The target is small nuclear ribonucleoprotein Sm D2, with this sequence: MSDPKIQELLTKPRSDLTEYEIAQLEEHEFSAGPLSILQTAVRSHIQVLISIRNNRKLLARVKAFDRHCNMVLENVKEMWTETPRLANGKKGRPVNKDRFISKMFLRGDSVILVLLS

Our starting binder is a nanobody, numbered sequentially along its chain: QVQLVESGGGLVQAGGSLRLSCAASGSTSRIAVIGWYRQAPGKERELVAAIFFSDGSTYYADSVKGRFTISRDNAKNTVYLQMNSLKPEDTAVYYCAAVYGLFYDYYWGQGTQVTVSS

A model of the two together, with the target as the first chain:
Amino acid sequence: MSDPKIQELLTKPRSDLTEYEIAQLEEHEFSAGPLSILQTAVRSHIQVLISIRNNRKLLARVKAFDRHCNMVLENVKEMWTETPRLANGKKGRPVNKDRFISKMFLRGDSVILVLLS
Amino acid sequence: QVQLVESGGGLVQAGGSLRLSCAASGSTSRIAVIGWYRQAPGKERELVAAIFFSDGSTYYADSVKGRFTISRDNAKNTVYLQMNSLKPEDTAVYYCAAVYGLFYDYYWGQGTQVTVSS
């Protein structure tokens, strides 16, 4: 249920808002809006599963994020699947691979999906 | 827009198997991921397995890897969770969730109880 103060602030033009009021709206955006999954992950130290455009998945802790889904990630398990080519030219069995990255920056434009894990 | 109905839960002895079903109806064409979550009493809901519709790739939590298999029916409106070698710690309400796009359009089923007795 939205805070009556927040509803009042949303009716005002941005030019009529103080810095404090802008901060209140920003907190609401990250608490109630579509980015709330990332705010939850940061505040509750919950890992997220991120699908990214290069067919890799990241299991990671979100340290920080912004409104464009740019993220600073820690303790990253990067996961992907490789299909080797055999000597006879046929595809072998897919092999699941992973690696660990202690800290990384992820551009939001690479993100397909974010799930709480 | 999307309705999810879970089935297949029940009581089973440790070491046994169950197969959960998640039947989706309504506006299903835009679903990006179906995931299975579980919530044990006094614990937070956690992601157990997911299947990504774009490429059929899957994810499993470490606690279930090797024992659980998520799969998708050829009709593409039903997702299954095959649970083998069940343990008492797998006892929970299991929920399926359909996820659309980047920004958290989750649709949840009502949940199905799985109880594993020792």

All the structures and binding effects that follow are computed predictions, not measurements.

We begin with G101S, in the binder's CDR3, which gives a predicted gain. Gly101 only grazes the target's Ile112 and Leu113, and the serine keeps just a faint touch on Leu113, so the contacts don't explain the benefit. Serine allows fewer backbone shapes than glycine and may steady the loop. This design becomes the reference, the best so far, on which we build and against which we compare.

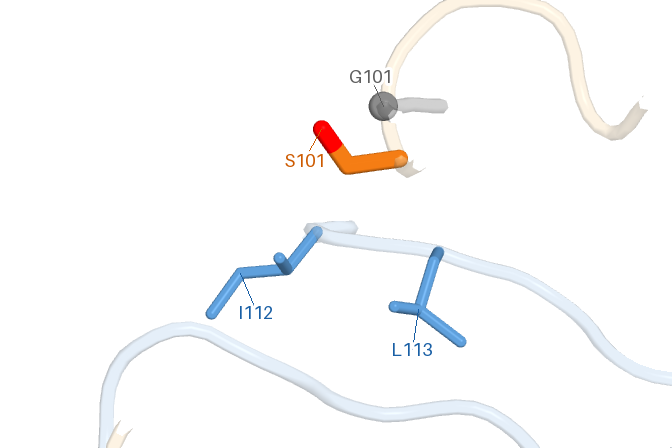
G101S beside the target's Ile112 and Leu113, with the old side chain in gray, the new one in orange and target residues in blue. Each close-up shows one of several predicted models, with close polar atoms joined by dashes; some don't hold up in repeat predictions, and the text doesn't count them.

The next step makes two CDR3 mutations together, Y104W and D105R, and the result is a predicted gain. Tyr104 rests against Ile37, in a target helix. The larger tryptophan lies against the target's strand residues Cys69, Ile112, Leu113 and Val114, along with Val111, and forms a hydrogen bond to the backbone of Ile112. Position 105 makes no lasting contact as either aspartate or arginine. The tryptophan is the more obvious explanation, but this step cannot divide the credit. Both mutations join Ser101 in the reference.

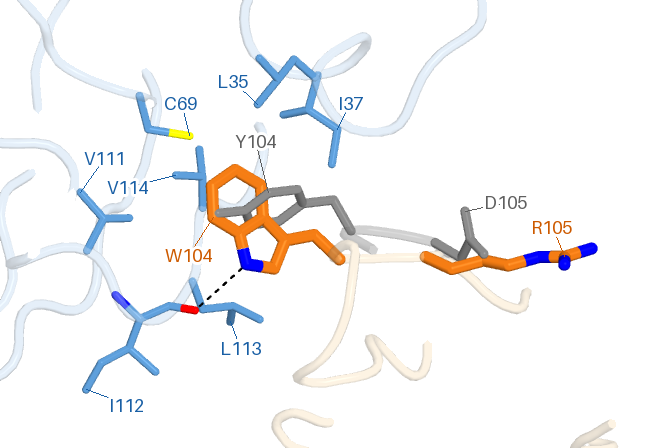
Y104W and D105R, with the target's Leu35, Ile37, Cys69 and Val111 through Val114.

Moving to CDR1, V33F brings a large predicted loss. Val33 sits against the target's Leu113, one compact hydrophobic side chain meeting another. With phenylalanine there, the binder cannot be placed on the target with confidence, so we have no new contacts to read. Plausibly the ring is too bulky for the space that valine fills. We keep the valine.

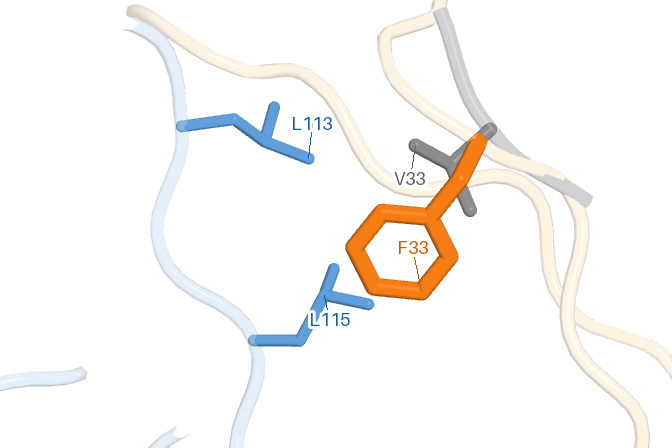
V33F near the target's Leu113 and Leu115, with the variant laid onto the earlier design's pose.

Back in CDR3, Y106I comes out as a predicted loss. In the reference, Tyr106 leans on the target's Ile37 and also makes a hydrogen bond to the backbone of Leu116. Isoleucine keeps neither interaction. It is hydrophobic, but it is shorter and has no hydroxyl, which suggests that this position needs reach and a polar tip. Tyrosine stays.

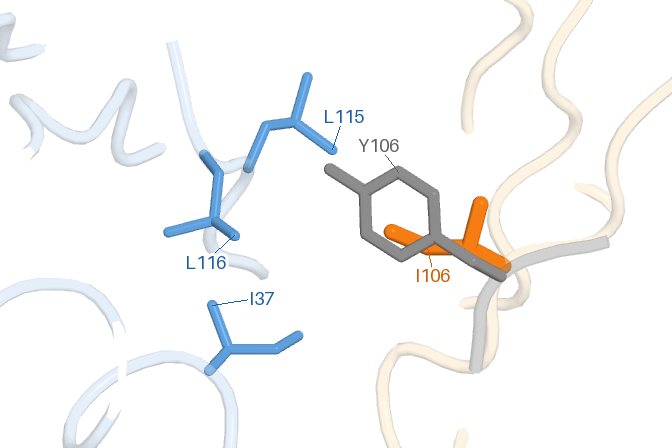
Y106I, shown with Ile37, Leu115 and Leu116 of the target.

Now W104Y restores the starting residue at position 104, and we see a predicted loss. The tyrosine settles against the target's Pro34, giving up the patch from Val111 to Val114, the contact with Cys69 and the backbone hydrogen bond. The binder's Phe52 picks up Leu113, evidently without compensating. Because Arg105 is present on both sides, this comparison isolates the tryptophan: it is favored in its own right, probably because its indole combines a broad hydrophobic face with a hydrogen bond donor. The reference keeps Trp104.

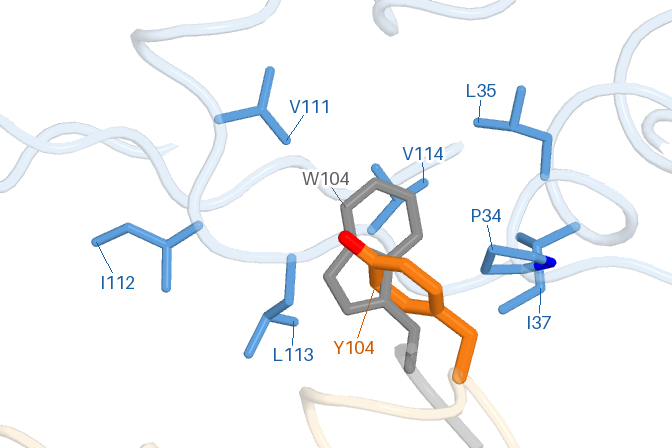
W104Y among the target's Pro34, Leu35, Ile37 and Val111 through Val114.

Next door, F103M produces a large predicted loss. Phe103 lies against Pro34, in a target loop, and methionine does too. The differences are elsewhere: the binder's Trp104 stops packing against Ile112, while its Phe52 gains Leu113. A flexible chain in place of a rigid ring might unsettle the neighboring tryptophan, though these modest shifts hardly account for so large an effect. The mutation is dropped.

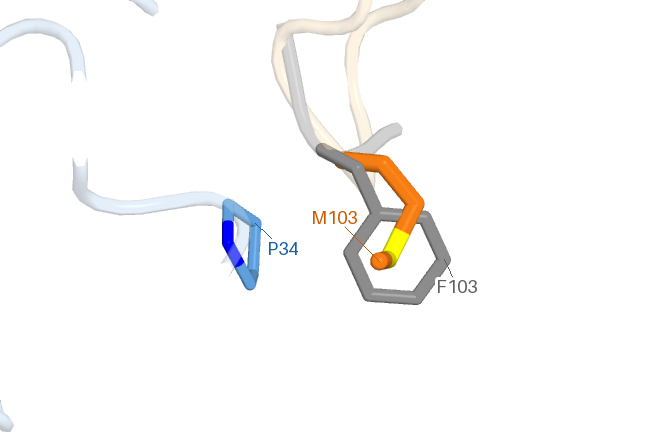
F103M next to the target's Pro34.

For S57D, in CDR2, the prediction is a large loss. Ser57 makes a hydrogen bond to the target's Lys57, which happens to share its number. Aspartate turns that into a salt bridge, and the binder's Phe52 again gains Leu113. On contacts alone, you would expect an improvement. Perhaps stripping water from the carboxylate costs more than the ion pair returns; opposite charges do not guarantee a benefit. The reference retains serine.

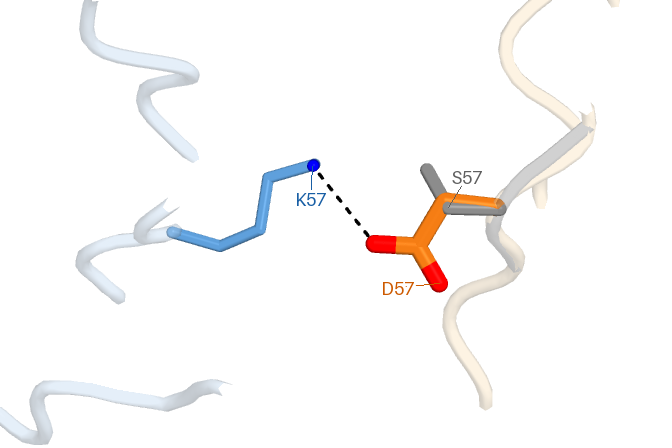
S57D and the target's Lys57, with the old binder laid onto the new pose.

Staying in CDR2, D55G leads to a large predicted loss. Asp55 only brushes the target's Lys57, and glycine has no persistent contact at all. So little is lost directly that we have to look for another reason. The aspartate may help shape the loop, or its negative charge may suit the nearby lysine from a distance. Asp55 remains in place.

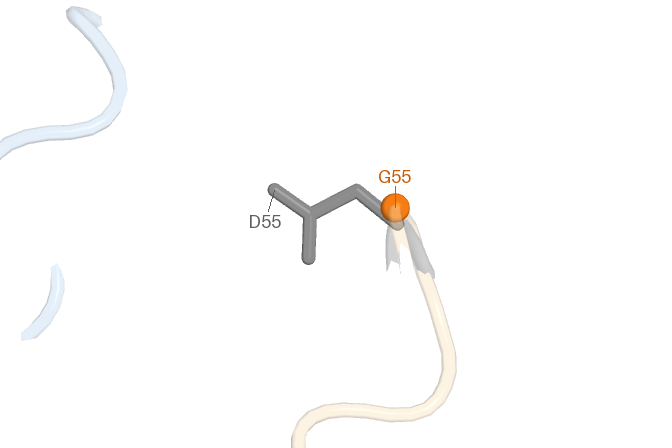
D55G, with the old binder laid onto the new pose and no target residue close enough to draw.

With I34V, in CDR1, we get a predicted loss. Neither isoleucine nor valine is in steady contact with the target, so the interface offers no direct explanation. This position commonly points into a nanobody's core, and removing even one carbon there could loosen the support for neighbors such as Val33. We stay with isoleucine.

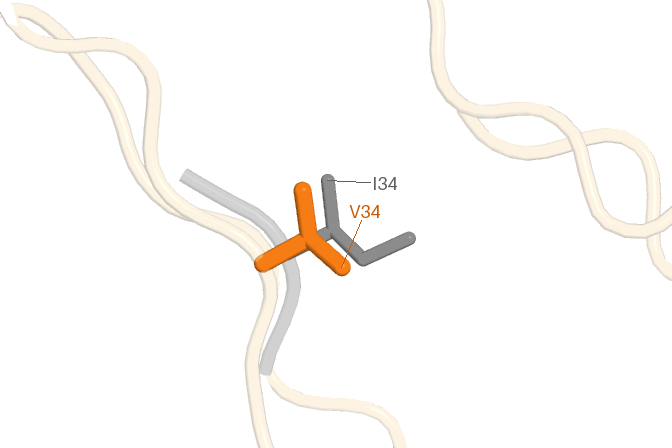
I34V in the binder, with no target residue near enough to be shown.

The CDR2 mutation F52L registers a large predicted loss. In the reference, the ring of Phe52 spans Leu49, Ser51 and Lys57 on the target's strands. The leucine variant yields no reliable arrangement of the complex. Since leucine is also hydrophobic, I would infer that the size and flat shape of the ring matter on this surface. Phenylalanine is retained.

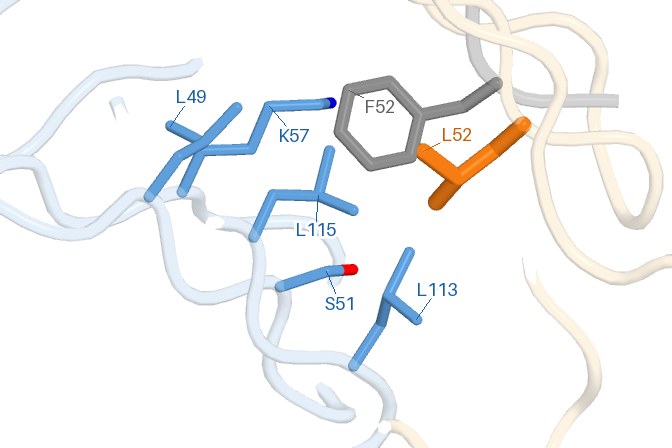
F52L with the target's Leu49, Ser51, Lys57, Leu113 and Leu115.

We return to CDR3 for Y106S, and a large loss is predicted. Serine loses both the packing against the target's Ile37 and the hydrogen bond to the Leu116 backbone. It has a hydroxyl, as tyrosine does, but holds it much closer to the main chain. Taken with the isoleucine result, this suggests that the ring serves both as a packing surface and as a spacer that delivers the hydroxyl. The reference is unchanged.

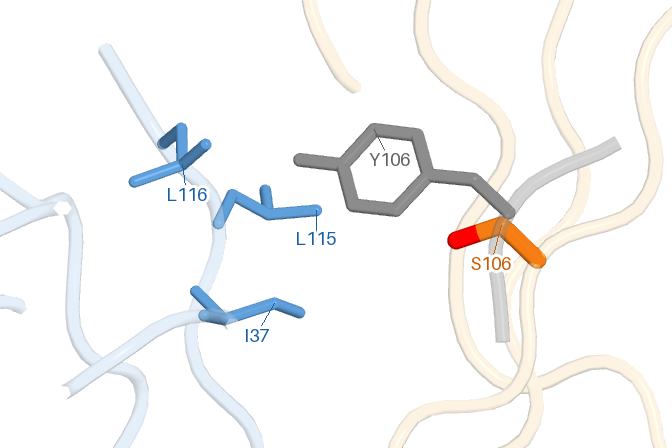
Y106S alongside the target's Ile37, Leu115 and Leu116.

In the same loop, F103I carries a large predicted loss. Where phenylalanine rests against the target's Pro34, isoleucine makes only glancing contact. It is tempting to blame that weaker packing, but methionine keeps the contact and also fares much worse than phenylalanine, so Pro34 alone cannot explain both results. Isoleucine is not carried forward.

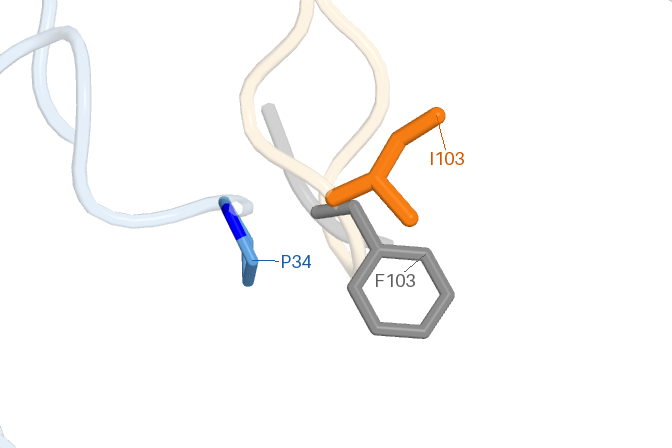
F103I beside Pro34 of the target.

At the same position, F103T yields a predicted gain. Threonine, like isoleucine, scarcely reaches the target's Pro34, so close packing there is apparently dispensable. The binder's Phe52 gains Leu113, but that also happens in several variants with predicted losses. The contacts therefore leave this result unexplained. Threonine is the smallest and the only polar residue tried here, which might suit a partly exposed spot in the loop. Thr103 enters the reference.

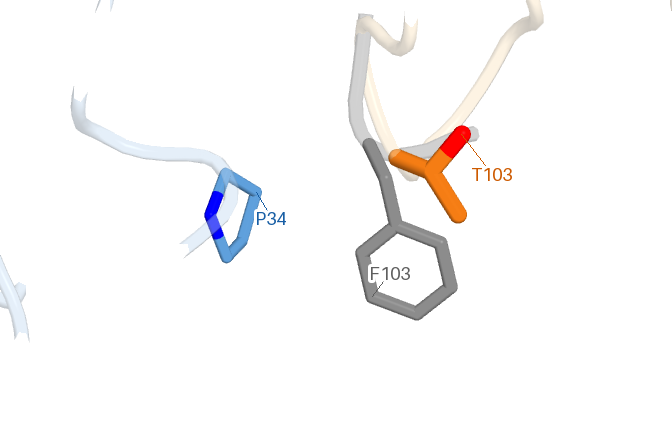
F103T, shown with the target's Pro34.

Against this new reference, Y59A in CDR2 shows a large predicted loss. Tyr59 covers Leu49 and Met79, hydrophobic residues on the target's strands. Once it is cut back to alanine, there is no trustworthy placement of the binder. A methyl group presumably cannot cover that surface, which points to the ring as an anchor. We keep Tyr59.

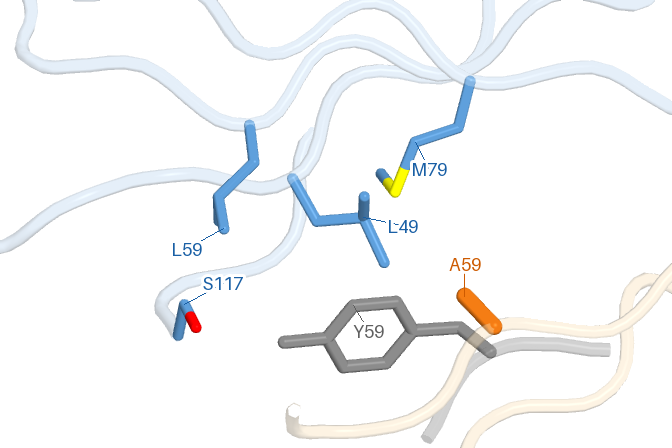
Y59A with the target's Leu49, Leu59, Met79 and Ser117.

Another CDR2 step, D55Y, results in a large predicted loss. In the current reference, Asp55 lightly touches the target's Asn55, and tyrosine packs more fully against that residue. The added contact thus runs opposite to the outcome. With both tiny glycine and bulky tyrosine disfavored, the likelier explanation is something both lack, such as aspartate's charge or its influence on the turn. Aspartate stays.

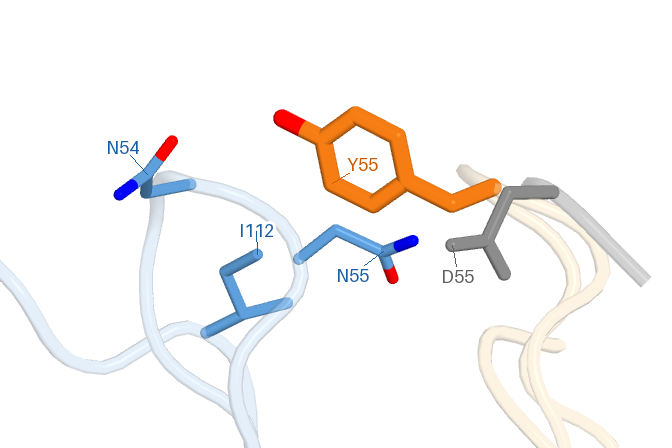
D55Y near the target's Asn54, Asn55 and Ile112.

One residue earlier, S54I leaves predicted binding essentially unchanged. Neither serine nor isoleucine holds a contact with the target, consistent with a side chain that has room around it and little to do at the interface. With no advantage to carry forward, the reference keeps Ser54.

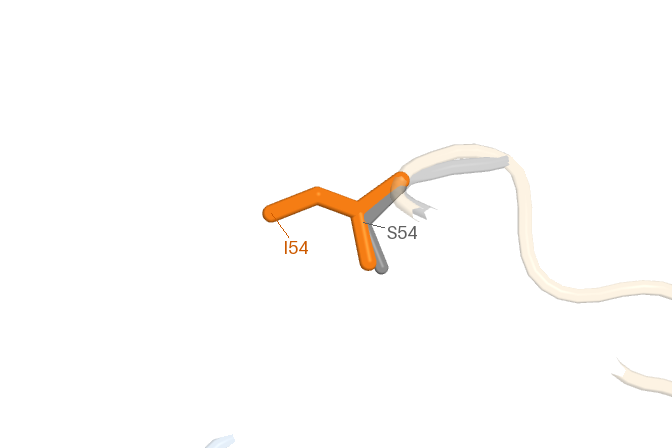
S54I, with the old binder laid onto the new pose and no target residue within drawing range.

The best design overall therefore combines G101S, F103T, Y104W and D105R, all in CDR3. It represents a large predicted gain over the start, with moderate confidence in the modelled interface.

Here is its sequence: QVQLVESGGGLVQAGGSLRLSCAASGSTSRIAVIGWYRQAPGKERELVAAIFFSDGSTYYADSVKGRFTISRDNAKNTVYLQMNSLKPEDTAVYYCAAVYSLTWRYYWGQGTQVTVSS

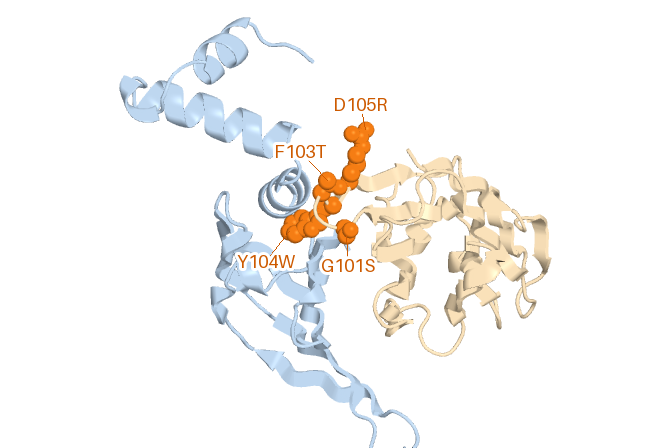
The whole final complex, with the target in pale blue, the binder in pale orange and the side chains that differ from the start as orange spheres.

So what does Sm D2 want from a binder? The predictions favor aromatic side chains laid across its largely hydrophobic strands, supported by hydrogen bonds to its backbone. In CDR3, that means tryptophan at 104, covering the target's Cys69, Val111, Leu113 and Val114 and bonding to Ile112, and tyrosine at 106, reaching Ile37 and Leu116. In CDR2, it means Phe52 and Tyr59, which share the target's Leu49 and extend to Leu113 and Met79 respectively.

Around those rings, the predictions favor smaller binder residues: valine at 33 against the target's Leu113 and Leu115, neutral serine at 57 facing Lys57, and serine and threonine at 101 and 103. Ile34 and Asp55 are preferred despite little or no contact, while position 54 tolerates isoleucine, and Arg105 is never tested alone. The framework also takes part in the model, though no step probes it: Tyr37 and Leu47 bond to the target's backbone at Leu116 and Ser117, and Asp62 forms a salt bridge with its Lys77.

What the predictions disfavor is shrinking the rings at 52, 59, 104 or 106, putting a bulky ring at 33, placing methionine or isoleucine at 103, and assuming that an added contact, such as a salt bridge from 57 or extra packing from 55, must make a better design.